The target is a putative lipoprotein from Aquificota.

Target sequence: MRKIFFFLIVLPFFILSCEKKDHENNRDLHRYTLVDKDGNPVPLPEDKLIVLNFMAYSCSACMEEIPVMKKVIQEKKYRDRFQIIAMVIDSDKGDLSDPVFPIYPNHKQNFVRFPVPGTPTTYIITPEGKKLVTIYGAVTEENFRKYLDEALEKSKKILN

Starting minibinder sequence: MEGLDDEQISKAAVFIAVQIEYAGKEGELDEEDYEKAEEKHSKLSLEEKKKVVREFKEKQSPSVFEAIVKMVQ

Folding the sequences together gives this model.
Amino acid sequence: MRKIFFFLIVLPFFILSCEKKDHENNRDLHRYTLVDKDGNPVPLPEDKLIVLNFMAYSCSACMEEIPVMKKVIQEKKYRDRFQIIAMVIDSDKGDLSDPVFPIYPNHKQNFVRFPVPGTPTTYIITPEGKKLVTIYGAVTEENFRKYLDEALEKSKKILN
Amino acid sequence: MEGLDDEQISKAAVFIAVQIEYAGKEGELDEEDYEKAEEKHSKLSLEEKKKVVREFKEKQSPSVFEAIVKMVQ
Repeated sequence: MRKIFFFLIVLPFFILSCEKKDHENNRDLHRYTLVDKDGNPVPLPEDKLIVLNFMAYSCSACMEEIPVMKKVIQEKKYRDRFQIIAMVIDSDKGDLSDPVFPIYPNHKQNFVRFPVPGTPTTYIITPEGKKLVTIYGAVTEENFRKYLDEALEKSKKILN
Repeated sequence: MEGLDDEQISKAAVFIAVQIEYAGKEGELDEEDYEKAEEKHSKLSLEEKKKVVREFKEKQSPSVFEAIVKMVQ
């Protein structure tokens, strides 16, 4: 009874505050798994796992791992199972010229769902954004294959 | 840390500390969890916050560091 009465007293204030905030600047970016710098949804395939790479053009380890990731992801075991999506944090400009490694400019909202304690940071996720594997630092061919295999195993458990 | 005042350092430190803490956690984070983590780390002393920022700056490129500092202001 006391909590209900207190809640009713707050309602007029909440309604006025909510209307102002709801009408001015707030987009519901949380409905998207991943957004680019302009707040547009990043296209994600529905039938593949996503290798989500947070990177920087100025990060030498990031740039050095790109050819490694591209080579491994295109191997017969993996090429029909995974799509790489990169988010660049130190530039407003992406690079979509390579369909194997598309680079989108990042939006800070993505750091709520996908924490990035440093670059490179890579998540392997489902199309719905479920985290299967987290990778800190640059990959080698050997450990990237291990991470991809782990993600495939975990995805079988979720889909079944 | 040249050119950053204490308020800029504080905001960057809180952001960085949240990223480090939550990177190792399983499950999905929502805004409420994120805000609680921000409040927790906001209580660090200025000396602790300076250490967080210094260690991050030493491990990241200058361009990444500048982007993070700018983003959190």

None of these binders has been made or tested; their structures and binding effects are all predictions.

## I to V at position 68

The starting design is our first reference, and its I68, in helix 4, makes no lasting contact with the target. Does changing it to V leave the predicted affinity intact?

Yes, it is about the same, and the reference stays. V68 makes no lasting contact either, which probably explains why losing a methyl group matters so little.

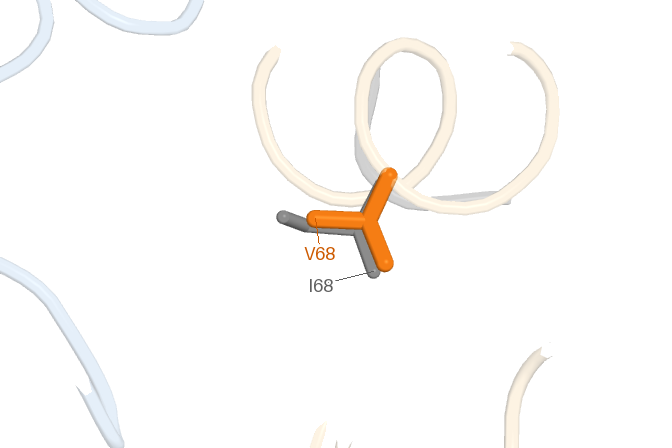
I to V at position 68, with the old side chain gray and the new one orange; target residues, blue in other close-ups, are too distant to appear. Here and below, any dashes link polar atoms that lie close in one sampled model; some don't hold up in repeat predictions, and the text doesn't count them.

## Q to V at position 19

The binder's Q19, in helix 1, rests against target P115 and V116 and hydrogen-bonds to the V116 backbone. Would you expect V here to make a better or a worse binder?

A far worse one, by prediction, and the variant is dropped. It has no reliable modelled placement on the target. Valine is short and cannot form side-chain hydrogen bonds, so the substitution may remove an anchor.

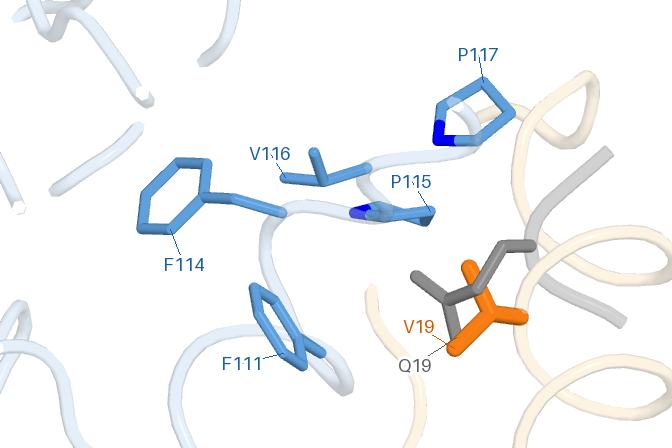
Q to V at position 19, with target F111, F114, P115, V116 and P117.

## E to D at position 31

In helix 2, the binder's E31 lies against target H30 and hydrogen-bonds to it. Would swapping the reference for a variant with D here improve predicted binding?

No, it is a lateral move, and the reference stays. D31 keeps both interactions, so the carboxylate apparently still reaches H30 on a shorter side chain.

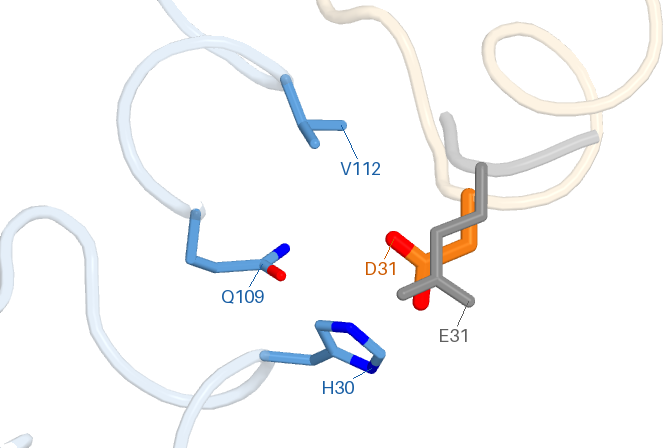
E to D at position 31, with target H30, Q109 and V112.

## L to T at position 29

The binder's loop residue L29 only grazes target V112 and P115. Does predicted affinity hold steady when it becomes T?

No, it actually increases, and this variant becomes the reference. T29 hydrogen-bonds to the backbone of target V112, although binder Q19 loses its packing against target P115, and binder I20 against target P117. A small hydroxyl-bearing residue seems to suit this accessible backbone better than a loosely placed hydrocarbon.

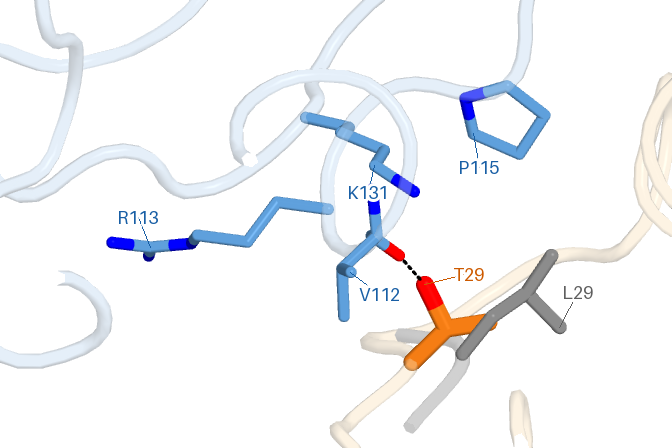
L to T at position 29, with target V112, R113, P115 and K131.

## M to V at position 71

The binder's M71, in helix 4, sits against target K108 and F111. Does V in its place make the binder better or worse?

Much worse, the prediction says, so M71 stays. V71 still meets K108 but no longer F111. The likely reason is reach: methionine can extend to the aromatic ring, whereas valine is short and branches next to the backbone.

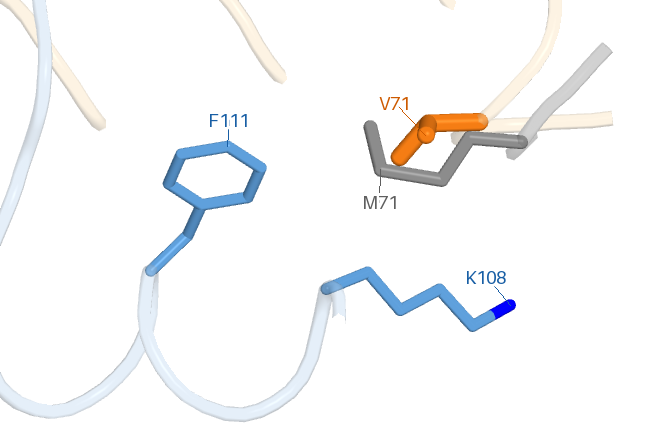
M to V at position 71, with target K108 and F111.

## D to Y at position 30

D30, in the binder's loop, just brushes target V112. Would a variant with Y here improve on the reference?

No, it is a predicted setback, and D30 is kept. Y30 makes only glancing contact with target H30 and V112. The contacts do not explain the loss, though aspartate may better support the loop's shape.

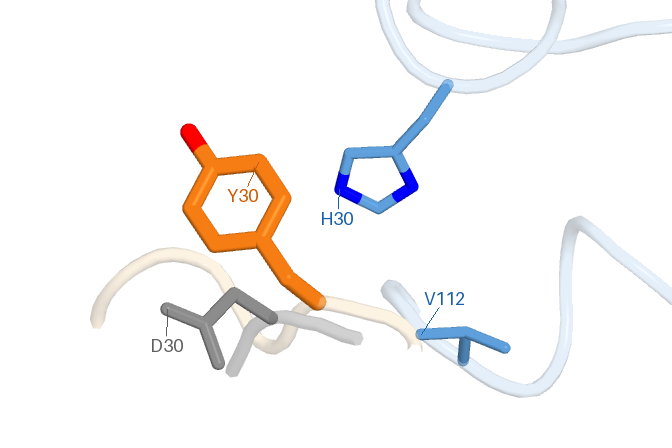
D to Y at position 30, with target H30 and V112.

## F to E at position 15

The binder's F15, in helix 1, leans on target F111. Does predicted affinity survive a substitution to E?

No, it drops, and the reference is unchanged. E15 hardly reaches F111, although binder Q19 now lies against that ring. A charged carboxylate is probably a poor replacement for an aromatic partner on this nonpolar surface.

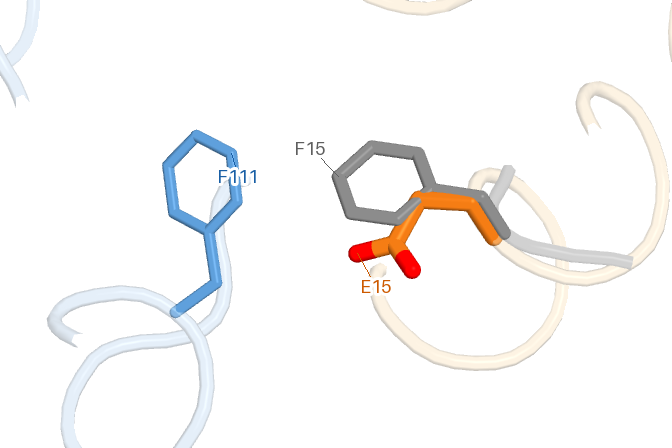
F to E at position 15, with target F111.

## Q to Y at position 19

In the current reference, Q19 touches target V116 and hydrogen-bonds to its backbone. What is your assessment of Y here: a better binder or a worse one?

Predicted binding is far worse, so Q19 remains. No dependable bound arrangement emerges from which to read contacts. Tyrosine can form hydrogen bonds, but its bulky, rigid ring presumably cannot put the hydroxyl where glutamine puts its amide.

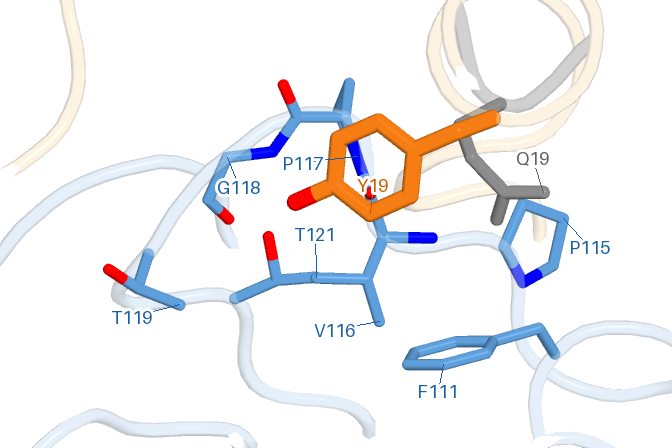
Q to Y at position 19, laid onto the reference's pose, with target residues including F111, P115, V116 and P117.

## M to F at position 71

The binder's M71 contacts both K108 and F111 of the target. Would trading it for F improve predicted binding?

No, it is a large setback, and M71 is retained. F71 touches both residues, but binder T29 loses its hydrogen bond to target V112, and binder Q60 its packing against target G118. The stiff ring may disturb how the binder sits. Taken with the valine variant, this suggests a need for both reach and flexibility.

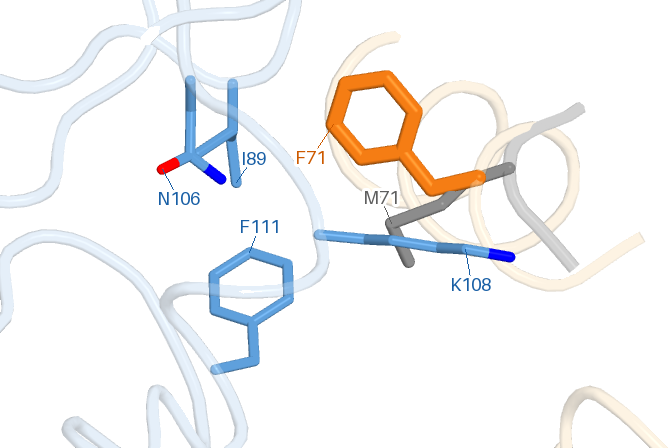
M to F at position 71, with target I89, N106, K108 and F111.

## S to G at position 63

The binder's S63, in helix 4, presses against target D90. Does replacing it with G leave predicted affinity where it is?

No, affinity rises, and this variant is the new reference. G63 only skims target S58 and D90, so no added contact accounts for the gain. Removing the side chain may relieve crowding beside D90.

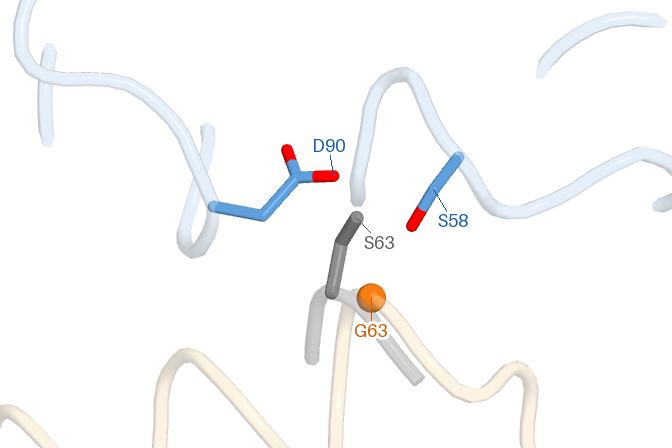
S to G at position 63, with target S58 and D90.

## Q to S at position 19

The binder's Q19 still lies against target V116 and bonds to its backbone. Does S at this position give a better or a worse binder?

A much worse one in the prediction, and it is set aside. S19 touches target P117 instead of V116, and binder A67 loses contact with target I89. Serine is polar but probably too short to make the bond. Alongside valine and tyrosine, it suggests that glutamine's length and amide both matter.

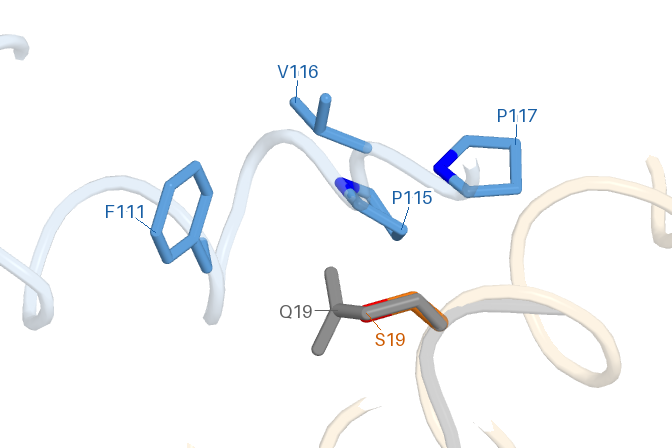
Q to S at position 19, with target F111, P115, V116 and P117.

## F to R at position 56

F56, in the binder's helix 3, makes only faint contact with target P117 and G118. Would moving to a variant with R here be a step forward?

No, it is a large predicted step back, so F56 stays. R56 brushes target V116, P117 and G118, and the backbone of binder V64 gains a hydrogen bond to target S58. These contacts leave the loss unexplained. Phenylalanine may help hold the binder's own helices together, a role poorly suited to a charged residue.

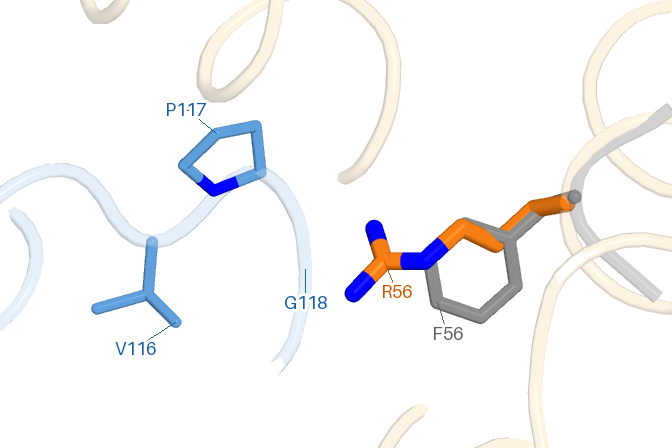
F to R at position 56, with the earlier binder laid onto the new pose beside target V116, P117 and G118.

## F to I at position 15

The ring of binder F15 rests on target F111. Is predicted affinity preserved with I in its place?

No, it falls sharply, and F15 is kept. I15 has no stable target contact and the binder shifts, bringing its E31 against target H30 while its Q60 loses packing with target G118. Since glutamate also loses ground, the aromatic ring's shape and reach seem to matter beyond simple hydrophobicity.

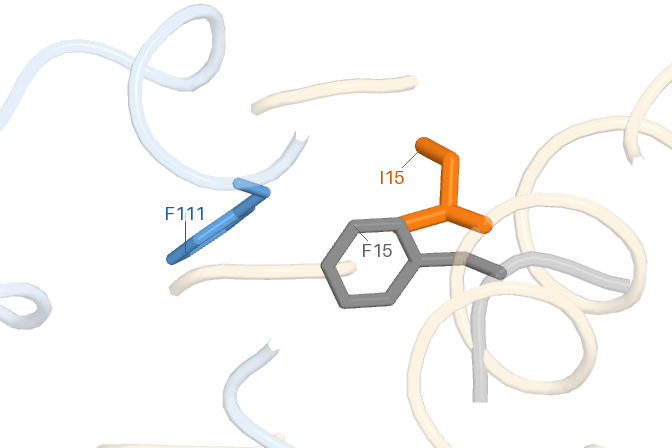
F to I at position 15, with target F111.

## E to S at position 31

In this reference, E31 only lightly touches target H30 and V112. Would you judge a variant with S here better or worse?

Neither; predicted binding is comparable, and the reference stands. S31 has the same light contacts. Binder E28 loses a hydrogen bond to the backbone of target K131, and binder A67 loses contact with target I89, at no evident cost. With both D and S tolerated, position 31 appears to need neither length nor charge.

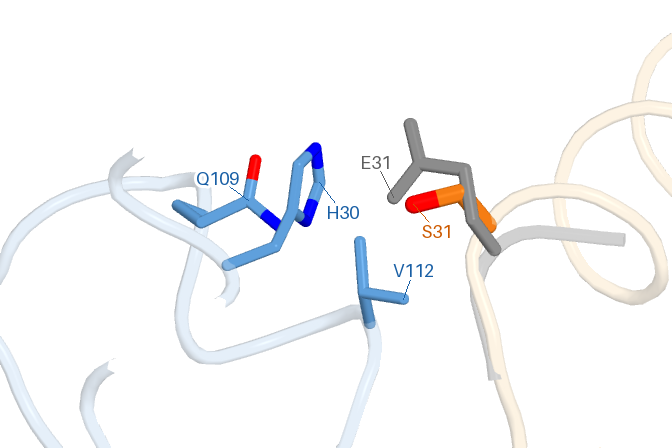
E to S at position 31, with target H30, Q109 and V112.

## Y to F at position 34

The binder's Y34, in helix 2, lies against target V112. Would switching to F improve on the reference?

No, the predicted move is sideways, and Y34 stays. F34 keeps the contact, suggesting that the ring does the work without the hydroxyl. Elsewhere, a hydrogen bond to target Y136 passes from the backbone of binder A23 to that of G24, and binder E28 loses its bond to target K131.

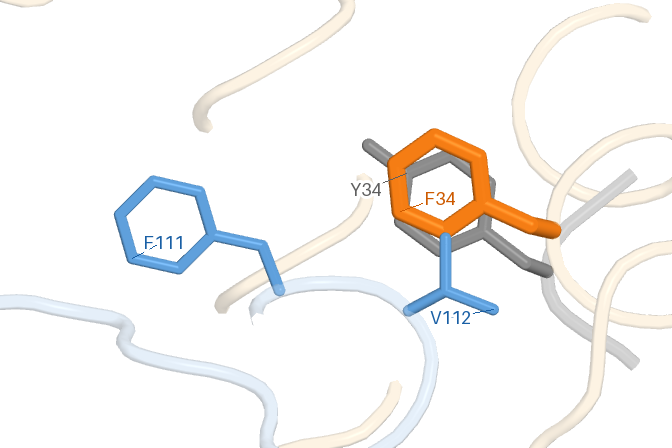
Y to F at position 34, with target F111 and V112.

## Y to L at position 22

The binder's Y22, in helix 1, contacts target V112 and P115 and hydrogen-bonds to the V112 backbone. Does a substitution to L leave predicted affinity unchanged?

No, it increases, and this variant becomes the reference. L22 keeps only the P115 contact, and binder A67 loses touch with target I89. However, binder Q19 gains a hydrogen bond to the backbone of target F111 and packing against P115, while binder I20 again meets target P117. The smaller leucine plausibly lets helix 1 settle more snugly, repaying the lost bond through its neighbours.

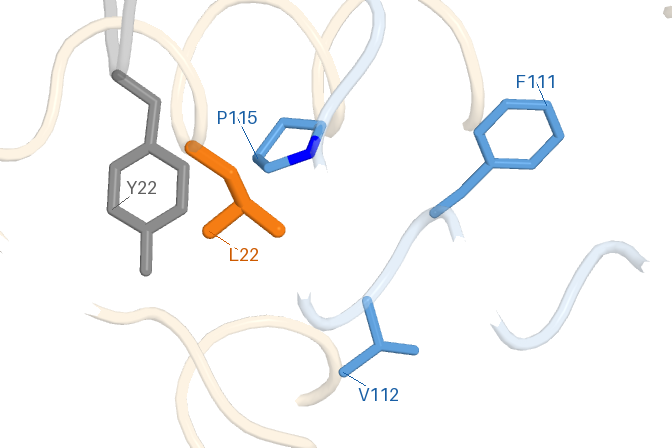
Y to L at position 22, with target F111, V112 and P115.

## G to D at position 63

The binder's G63 has only marginal contact with target S58 and D90. Does D here make for a better or a worse binder?

A worse one, as predicted binding goes, so G63 remains. D63 sits against S58 but brings its negative charge close to D90, and binder Q19 loses its bond to the backbone of target F111. Charge repulsion is a likely cause, perhaps adding to the crowding suspected with serine.

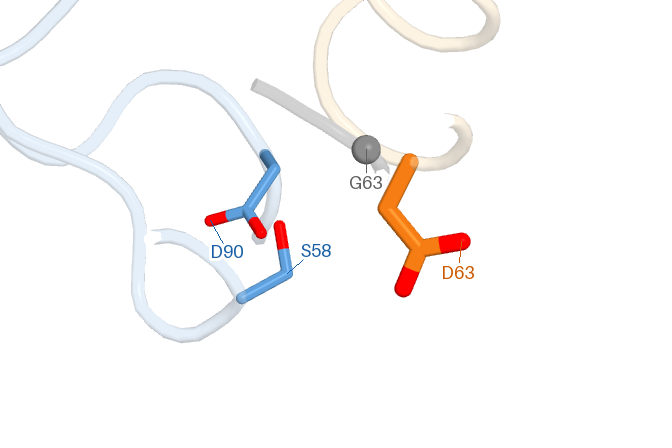
G to D at position 63, with target S58 and D90.

## What this target wants from a binder

The best design overall combines L to T at position 29, S to G at position 63 and Y to L at position 22. It is predicted to bind far better than the start, with a confidently modelled interface.

Final sequence: MEGLDDEQISKAAVFIAVQIELAGKEGETDEEDYEKAEEKHSKLSLEEKKKVVREFKEKQSPGVFEAIVKMVQ

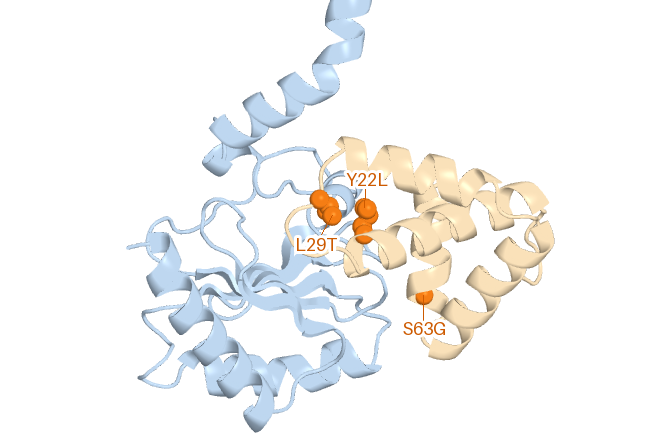
The whole final complex, with the target pale blue, the binder pale orange and side chains that differ from the start as orange spheres.

The predictions favor a binder that follows the target from F111 to T119, covering nonpolar side chains while hydrogen-bonding to the backbone. In the final design, binder Q19 bonds to the backbone of target F111 and V116, binder T29 to that of V112 and R113, and binder Q60 to that of T119. Glutamine is strongly preferred at position 19, and a small polar threonine beats leucine at 29.

Around these bonds, the favored binder residues are an aromatic F15 against target F111, a long, flexible M71 against target K108 and F111, a compact L22 against target P115, and Y or F at 34 against target V112. Binder I20 and A23 cover target P117, though neither is varied here. Glycine does best at binder position 63, while 31 and 68 tolerate the substitutions tried.

The predictions argue against negative charge beside target D90, removing the binder's rings at 15 or 56, tyrosine at 30, and shorter or bulkier replacements at 19 and 71.